Substitutions in a minibinder against a 3-hydroxyacyl-CoA dehydrogenase domain protein

The target was a 3-hydroxyacyl-CoA dehydrogenase C-terminal domain-containing protein from Neoptera.

Target sequence: MFVFFVRELDKYVDSQTILSSSTSTFMPSLFTKDLKHRDQVIVSHPVNPPYYVPLVEIVPAPWTRPEIAQKTRSLMEEIGQKPVSLSREIEGFVLNRIQYAILNEVWRLVADGILNVRDIDSVMSDGLGMRYAFLGPLETAHLNAEGMVSYCDRYSKTMYAVSQTMGPTPKMEGPQVAEVARQLEEMCPLDKLPERRAWSRFLMKIN

Starting minibinder sequence: MIILEIRKLKSKSGKKSYHVLVANIEGEIFELIKPGKPTKEQLKKMVKIVENIKDVFDDLEVRYRDDSDKKPEFLGVKE

Modelled complex:
Amino acid sequence: MFVFFVRELDKYVDSQTILSSSTSTFMPSLFTKDLKHRDQVIVSHPVNPPYYVPLVEIVPAPWTRPEIAQKTRSLMEEIGQKPVSLSREIEGFVLNRIQYAILNEVWRLVADGILNVRDIDSVMSDGLGMRYAFLGPLETAHLNAEGMVSYCDRYSKTMYAVSQTMGPTPKMEGPQVAEVARQLEEMCPLDKLPERRAWSRFLMKIN
Amino acid sequence: MIILEIRKLKSKSGKKSYHVLVANIEGEIFELIKPGKPTKEQLKKMVKIVENIKDVFDDLEVRYRDDSDKKPEFLGVKE
Repeated sequence: MFVFFVRELDKYVDSQTILSSSTSTFMPSLFTKDLKHRDQVIVSHPVNPPYYVPLVEIVPAPWTRPEIAQKTRSLMEEIGQKPVSLSREIEGFVLNRIQYAILNEVWRLVADGILNVRDIDSVMSDGLGMRYAFLGPLETAHLNAEGMVSYCDRYSKTMYAVSQTMGPTPKMEGPQVAEVARQLEEMCPLDKLPERRAWSRFLMKIN
Repeated sequence: MIILEIRKLKSKSGKKSYHVLVANIEGEIFELIKPGKPTKEQLKKMVKIVENIKDVFDDLEVRYRDDSDKKPEFLGVKE
């Protein structure tokens, strides 16, 4: 349905129209290849709820005209969003790829019994996440030494060696799911999730 | 079900306005965005697009929404 409907819309647009999708499901090339106005198509991928996180990923197809991406970015800024521009499409875009990298290691540490769910989440909420609210990971590294070249001189061998000990990508299935779920349900029973979501959205509003 | 909505939005500064045609296609959001100042002619063109689409799709709901006095947000991703 989606592709057929978009193809029908495409018949009626002019050369000045931006064709924007907010999908996280499709890289733009996957649904635009045969469109008449395919060079006017862009993905503008917002962060899912809570709605008060302003990041929007601007993702071009290989055939998207550069001025379409530039106009889309300017529009996002004008309506108060924080756009980031990808030079080309990639599976999962950027935010989800980073989130998956974090979640994969978090999962491995809990599943291997290194620490429990409450404490691993505290490593983020009371640790890395506090600084990342103000500084991105690359600037943080830059400041943690005498600049990025210094950071790499000091830490690159250790970072590589530690990373080589990280296990395969977890499938997040079977008894490990049950144990992680059990610990999370102790923290917030399933019937309280709506209340907890409302609290989470409130915290995003005051940031 | 397919929902088509013509929205009027304001920039965060309040100095610019936009017309956007938002399509919700069984949960997937797609937008037609005209950059620049909204005019009666731009709105008429968007209405014409909606009329053409209604001739093709039976299960289609059409809405108009003026969000000029609301907090700006990216297009049809609210809720």

All structures and binding outcomes here were computed from modeled complexes, and none was measured.

Trial 1 set I2Y and F74V against the starting design, and the predicted advantage went to the starting design. In the binder's first strand, Tyr2 touched target Met1 and Phe5, as isoleucine had. Binder loop residue Phe74 had rested against target Ser44, Met76, Ile79 and Gln81, whereas valine only grazed Ile79. That lost packing was a plausible cause, although neither substitution was tested alone.

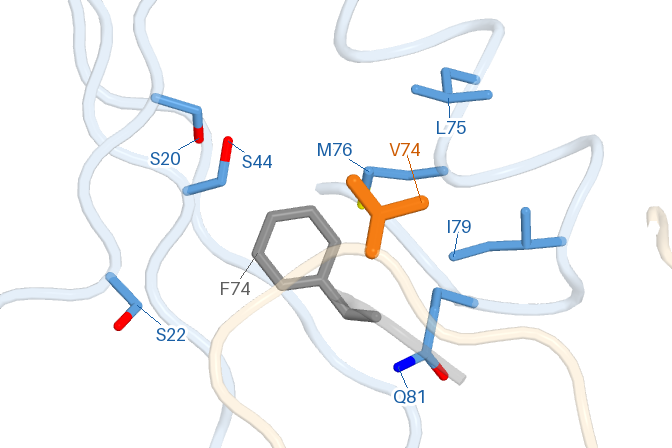
F74V near target Ser44, Met76, Ile79 and Gln81, with the old side chain gray, the new one orange and target residues blue. These views use one predicted model apiece and draw its polar contacts as dashes; the description keeps to bonds found in a majority of the models.

In trial 2, the binder with K12R and P35K was predicted to fall far short of the running best. Both positions lay in binder loops: Lys12 had made a backbone hydrogen bond with target Glu78 and touched Gly80, while Pro35 had leaned on target Ile18. The variant could not be placed reliably, so there were no new contacts to explain the loss.

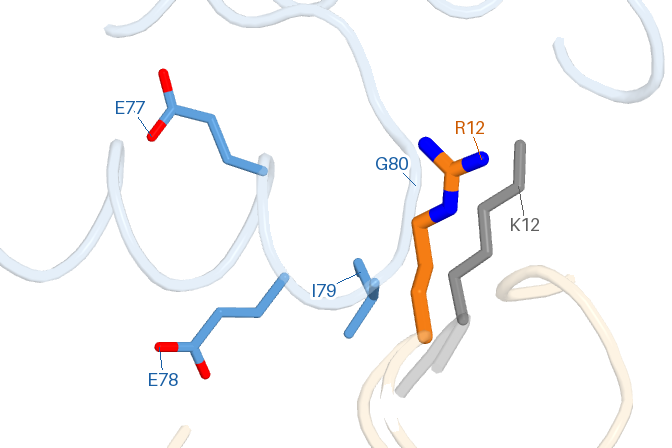
K12R beside target Glu77, Glu78, Ile79 and Gly80.

With I2T and L21I in trial 3, the binder was expected to hold the target much more loosely. Binder Thr2 kept target Phe5 but lost Met1. In the second strand, binder Leu21 had brushed target Leu9, and isoleucine made no lasting contact. Threonine may have covered the nonpolar surface less well, but these small differences did not explain so large a drop.

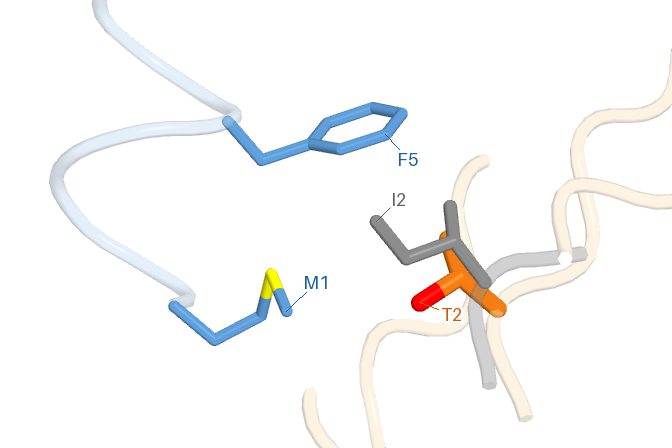
I2T with target Met1 and Phe5.

The predicted effect of Y18A and I33S, in trial 4, was a large drop in modeled affinity. Binder Tyr18, in the second strand, had touched target Leu75 and hydrogen-bonded to Glu78. Binder Ile33, in the third, had touched the same leucine and paired its backbone with target Ile18. No dependable complex emerged, possibly because both shortened side chains withdrew nonpolar cover from that leucine.

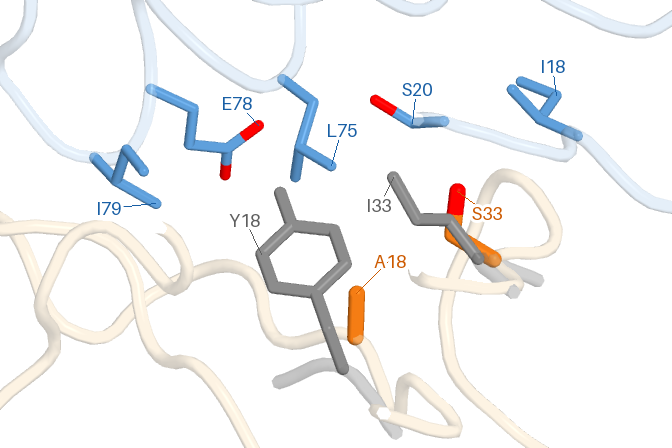
I33S and Y18A among target Ile18, Ser20, Leu75, Glu78 and Ile79.

Trial 5 combined E28L, F30S and V56K, predicted to be a large setback. In the binder's third strand, Glu28 had hydrogen-bonded to target Thr23 and Thr25, and Phe30 had nestled among target Phe2, Val6, Leu9, Leu19, Ser20 and Ser21. Val56, in the binder's helix, had touched target Glu8. The variant's placement was uncertain. A leucine side chain cannot make those hydrogen bonds, and serine is a poor filler for a largely hydrophobic site, so either could have contributed.

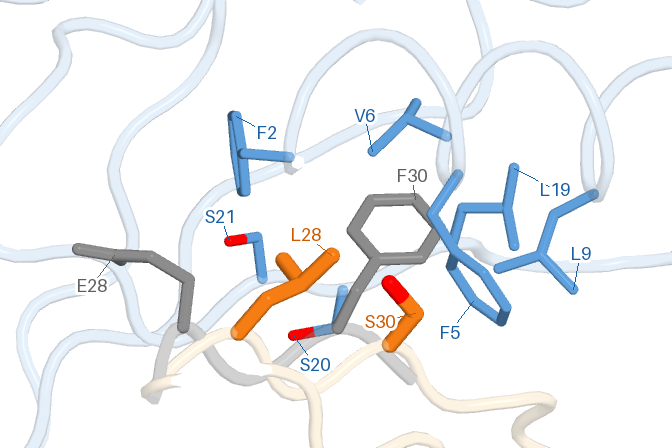
F30S and E28L with target Phe2, Phe5, Val6, Leu9 and Leu19.

For F30M and I53L in trial 6, the computed change in binding was an increase. Binder Met30 kept most of the phenylalanine's neighbors, giving up target Leu9 and reaching target Phe31. In the binder's helix, Leu53 met target Phe5, Glu8, Leu9 and Tyr12, as isoleucine had. Flexible, nonpolar methionine may have fitted the site better, though the gain belonged to the pair. Both substitutions were carried forward.

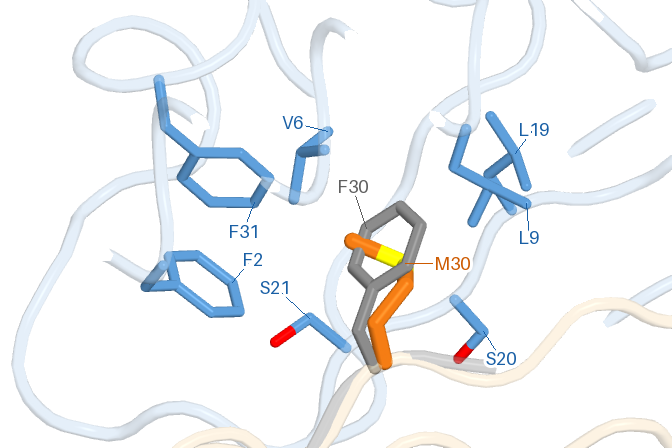
F30M among target Phe2, Val6, Leu9, Leu19 and Phe31.

Trial 7 compared E28D, E31Q and P72D with the new running best, and the prediction was a tie. The binder's shorter Asp28 kept the hydrogen bond to target Thr23 but missed Thr25. Binder Gln31 preserved the third strand's backbone pairing with target Ser20, while Asp72, in a binder loop, lost the proline's contact with target Ile79. The lost contacts appeared dispensable here, and none of the substitutions was kept.

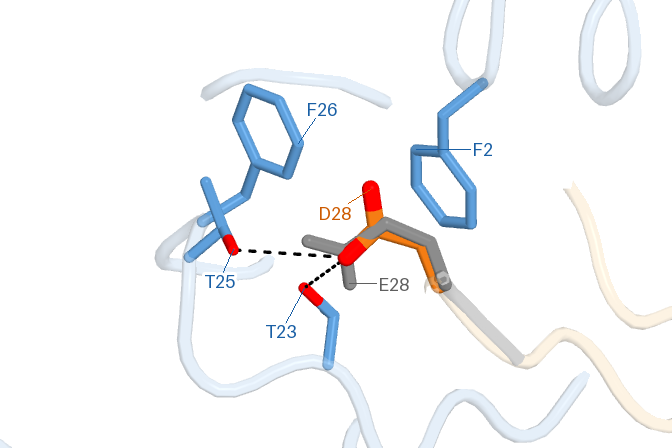
E28D near target Phe2, Thr23, Thr25 and Phe26.

In trial 8, the binder with L53T and F74W was predicted to underperform the running best by a wide margin. Binder Thr53 reached only target Phe5, abandoning Glu8, Leu9 and Tyr12. Binder Trp74 retained target Pro46 and Met76 and added Ser44, but lost target Val56 and Gln81. Threonine may have been too small and polar for the target's helix face, or tryptophan too bulky for its site.

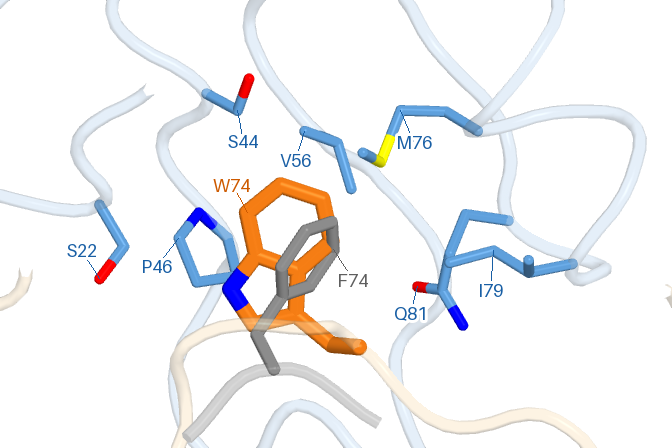
F74W with target Ser44, Pro46, Val56, Met76 and Gln81.

With V56K and L75F in trial 9, the binder was expected to hold the target about as tightly as the running best, and neither substitution was kept. Binder Lys56 replaced simple packing against target Glu8 with a salt bridge, but also approached the positive charge of target Lys11, which may have offset the attraction. In a binder loop, Leu75 had made no stable contact, and phenylalanine only skimmed target Tyr51 and Met76. The tie suggested that V56K had not been the main problem in trial 5.

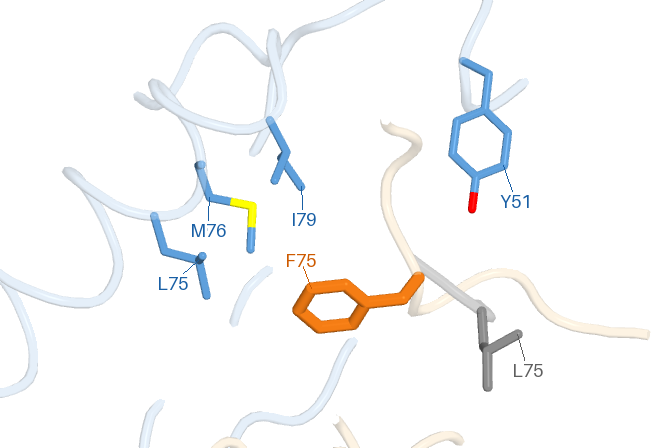
L75F near target Tyr51, Leu75, Met76 and Ile79, with the old binder overlaid on the new pose.

Trial 10 introduced K12L and P72A, which were predicted to make binding neither stronger nor weaker. Binder Leu12 kept the backbone bond to target Glu78 and the contact with Gly80, and added Ile79. Binder Ala72 touched target Tyr51, whereas proline had touched Ile79. The lysine's charge seemed unnecessary, as would be expected for a bond made through the main chain. The running best was unchanged.

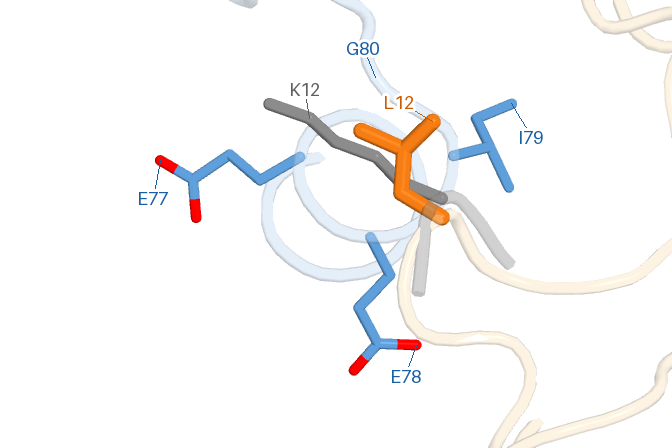
K12L beside target Glu77, Glu78, Ile79 and Gly80.

L53I and E73M, in trial 11, were predicted to be a wash and were not retained. Binder Ile53 held target Phe5, Glu8 and Leu9 but lost Tyr12. At binder loop position 73, methionine gave up glutamate's hydrogen bond to target Tyr51 while lying against Pro50, Tyr51 and Gln81. The tolerated return to isoleucine hinted that F30M had mattered more in trial 6, although E73M prevented a clean comparison.

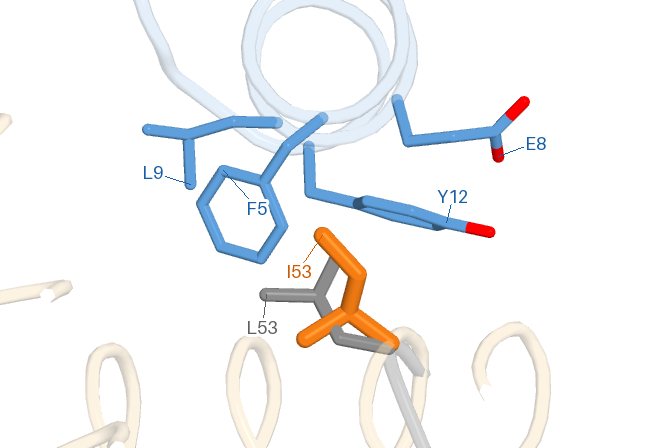
L53I with target Phe5, Glu8, Leu9 and Tyr12.

For L4I, K12V and N52K in trial 12, predicted binding increased. Ile4, in the binder's first strand, still touched target Phe5, and Lys52, in its helix, still touched target Tyr12. Binder Val12 kept the backbone bond with target Glu78 and packed against Ile79 instead of Gly80, while binder Val56 gained target Phe4. Added nonpolar contact may have helped, but Leu12 had also reached Ile79 in a tied design, so the cause remained unclear. All three substitutions joined the running best.

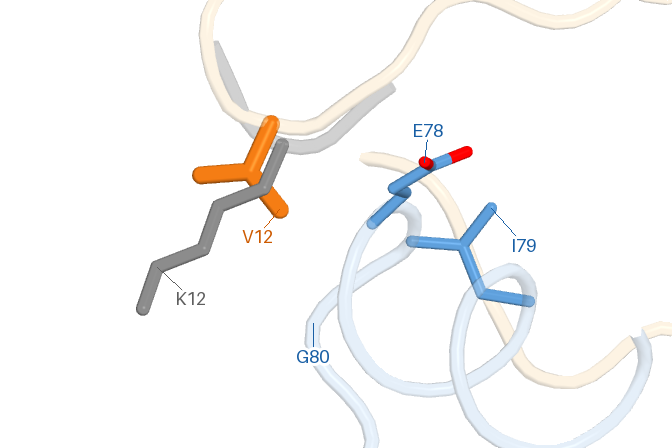
K12V beside target Glu78, Ile79 and Gly80.

Trial 13 set I29V and L32Q against the running best, which held a large predicted advantage. In the binder's third strand, Val29 preserved the backbone hydrogen bonds to target Ser21 and Ser22, and Gln32 lay against target Val13, Thr17 and Leu19, as leucine had. Nearby, binder Glu31 and Lys34 each lost a hydrogen bond, to target Ser20 and Thr17 respectively. Placing a polar amide among largely nonpolar neighbors was probably costly.

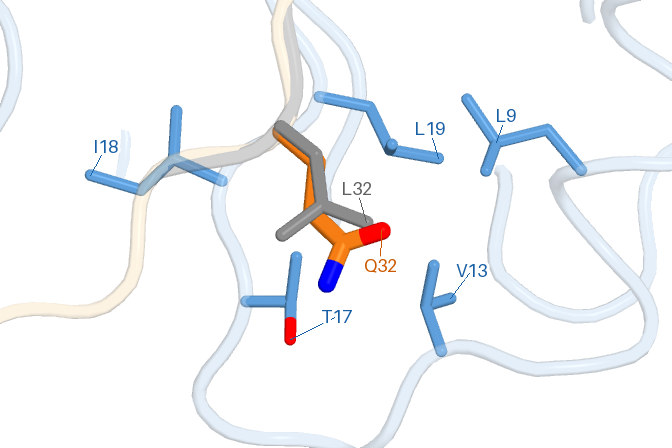
L32Q among target Leu9, Val13, Thr17, Ile18 and Leu19.

In trial 14, the binder with E31Q and L75F was predicted to outbind the running best, and both substitutions were kept. Binder Gln31 retained the bonds to target Ser20 and added a hydrogen bond to Ser22. Binder Leu75 had by then touched target Ile79; phenylalanine instead settled against target Pro46, Tyr51, Val56, Met76 and Gln81, with a backbone hydrogen bond to Tyr51. It took over target Pro46 and Val56 from binder Phe74. Each substitution had appeared in an earlier tie, so any benefit seemed to depend on the surrounding sequence.

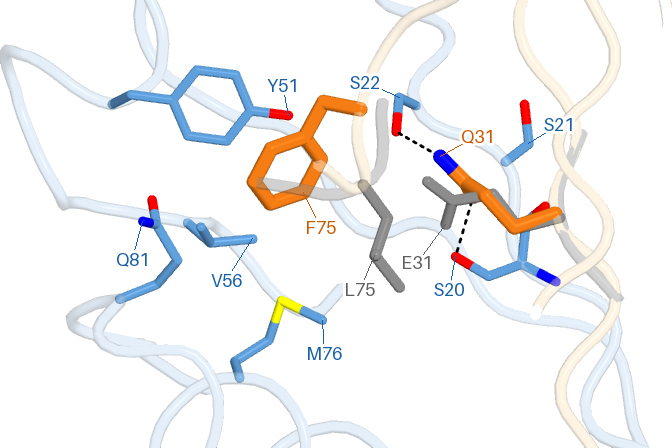
E31Q and L75F with target Ser20, Ser22, Tyr51, Val56, Met76 and Gln81.

With I29V and P35E in trial 15, modeled binding was about the same as for the running best, which stayed in place. Binder Val29 reproduced the isoleucine's contacts. Binder Glu35 kept the proline's contact with target Ile18 and added a backbone bond to target Gln16 and a salt bridge to target Lys71, gains perhaps offset by a more flexible loop. The tolerance of valine here pointed to L32Q as the likelier cause of the loss in trial 13.

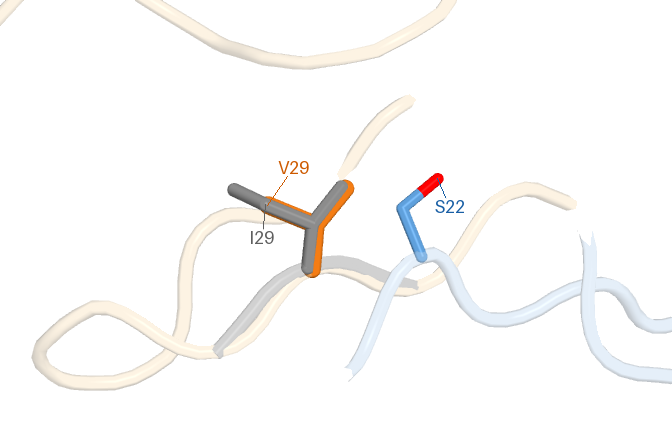
I29V beside target Ser22.

The predicted effect of E28D and E79N, in trial 16, was little change in binding, and neither was kept. This time binder Asp28 matched glutamate, touching target Phe2 and hydrogen-bonding to both Thr23 and Thr25. Binder position 79 had no persistent target contact before or after. As in trial 7, either acidic side chain seemed adequate at position 28.

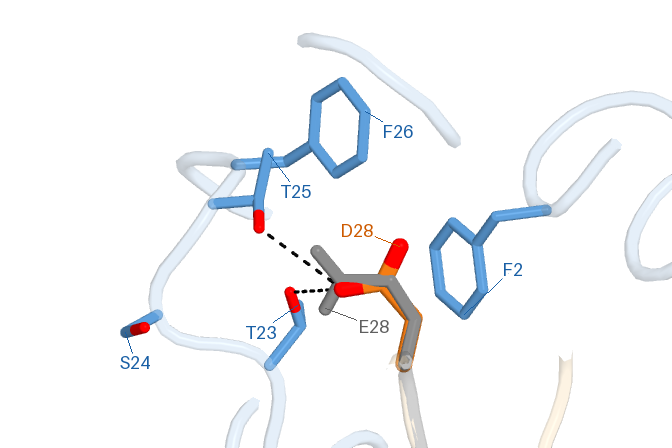
E28D near target Phe2, Thr23, Ser24, Thr25 and Phe26.

Trial 17 combined I4Q, E26L and K45A, computed to be a major setback. Binder Ile4 had rested on target Phe5, binder loop residue Glu26 had touched target Met1, and binder Lys45 had only just reached target Asp14. The variant gave no trustworthy arrangement on the target. Polar glutamine beside the Phe5 ring was one possible cause, but the three effects could not be separated.

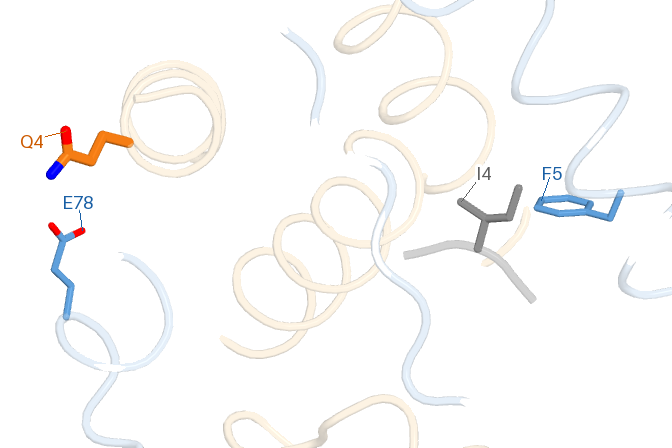
I4Q with target Phe5 and Glu78, the variant overlaid on the earlier design's pose.

The best design overall came from trial 14 and was predicted to bind far better than the start. It carried L4I, K12V, F30M, E31Q, N52K, I53L and L75F.

Final sequence: MIIIEIRKLKSVSGKKSYHVLVANIEGEIMQLIKPGKPTKEQLKKMVKIVEKLKDVFDDLEVRYRDDSDKKPEFFGVKE

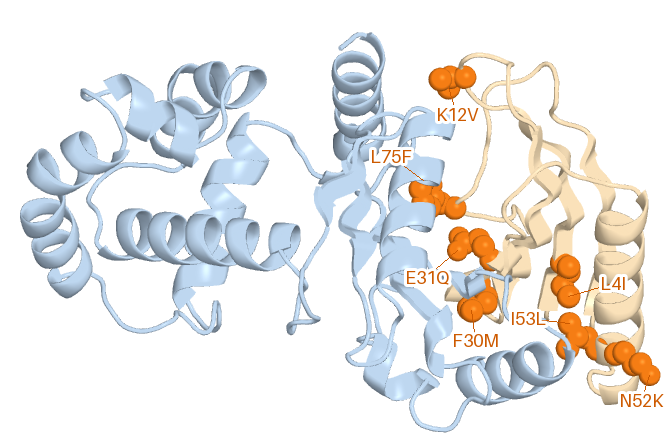
The whole final complex, with the target pale blue, the binder pale orange and side chains that differ from the start as orange spheres.

The predictions favored a binder whose third strand paired, through the backbone of positions 29, 31 and 33, with target Ser22, Ser20 and Ile18. Along that strand they favored nonpolar side chains at Met30, Leu32 and Ile33, isoleucine or valine at 29, glutamine at 31 beside the target serines, and either acid at 28 near target Thr23 and Thr25.

They also favored hydrophobic cover for target Phe5 and its helix, supplied by binder Ile2, Ile4, Ile25, Phe57 and leucine or isoleucine at 53. Target Glu78 was held by binder Lys16, Tyr18 and the backbone of Val12, while binder Phe74 and Phe75 together covered the patch around target Pro46, Tyr51, Met76 and Ile79.

The predictions generally went against designs that put small or polar residues at the nonpolar contacts, such as binder Thr2, Gln4, Ala18, Ser30, Gln32, Ser33, Thr53 and Val74, and against those carrying Trp74 or the Arg12 and Lys35 pair. Each came with other substitutions, so these were warnings rather than individual verdicts. Variants with new salt bridges only tied, whereas every predicted gain kept the hydrophobic positions hydrophobic and adjusted their shape.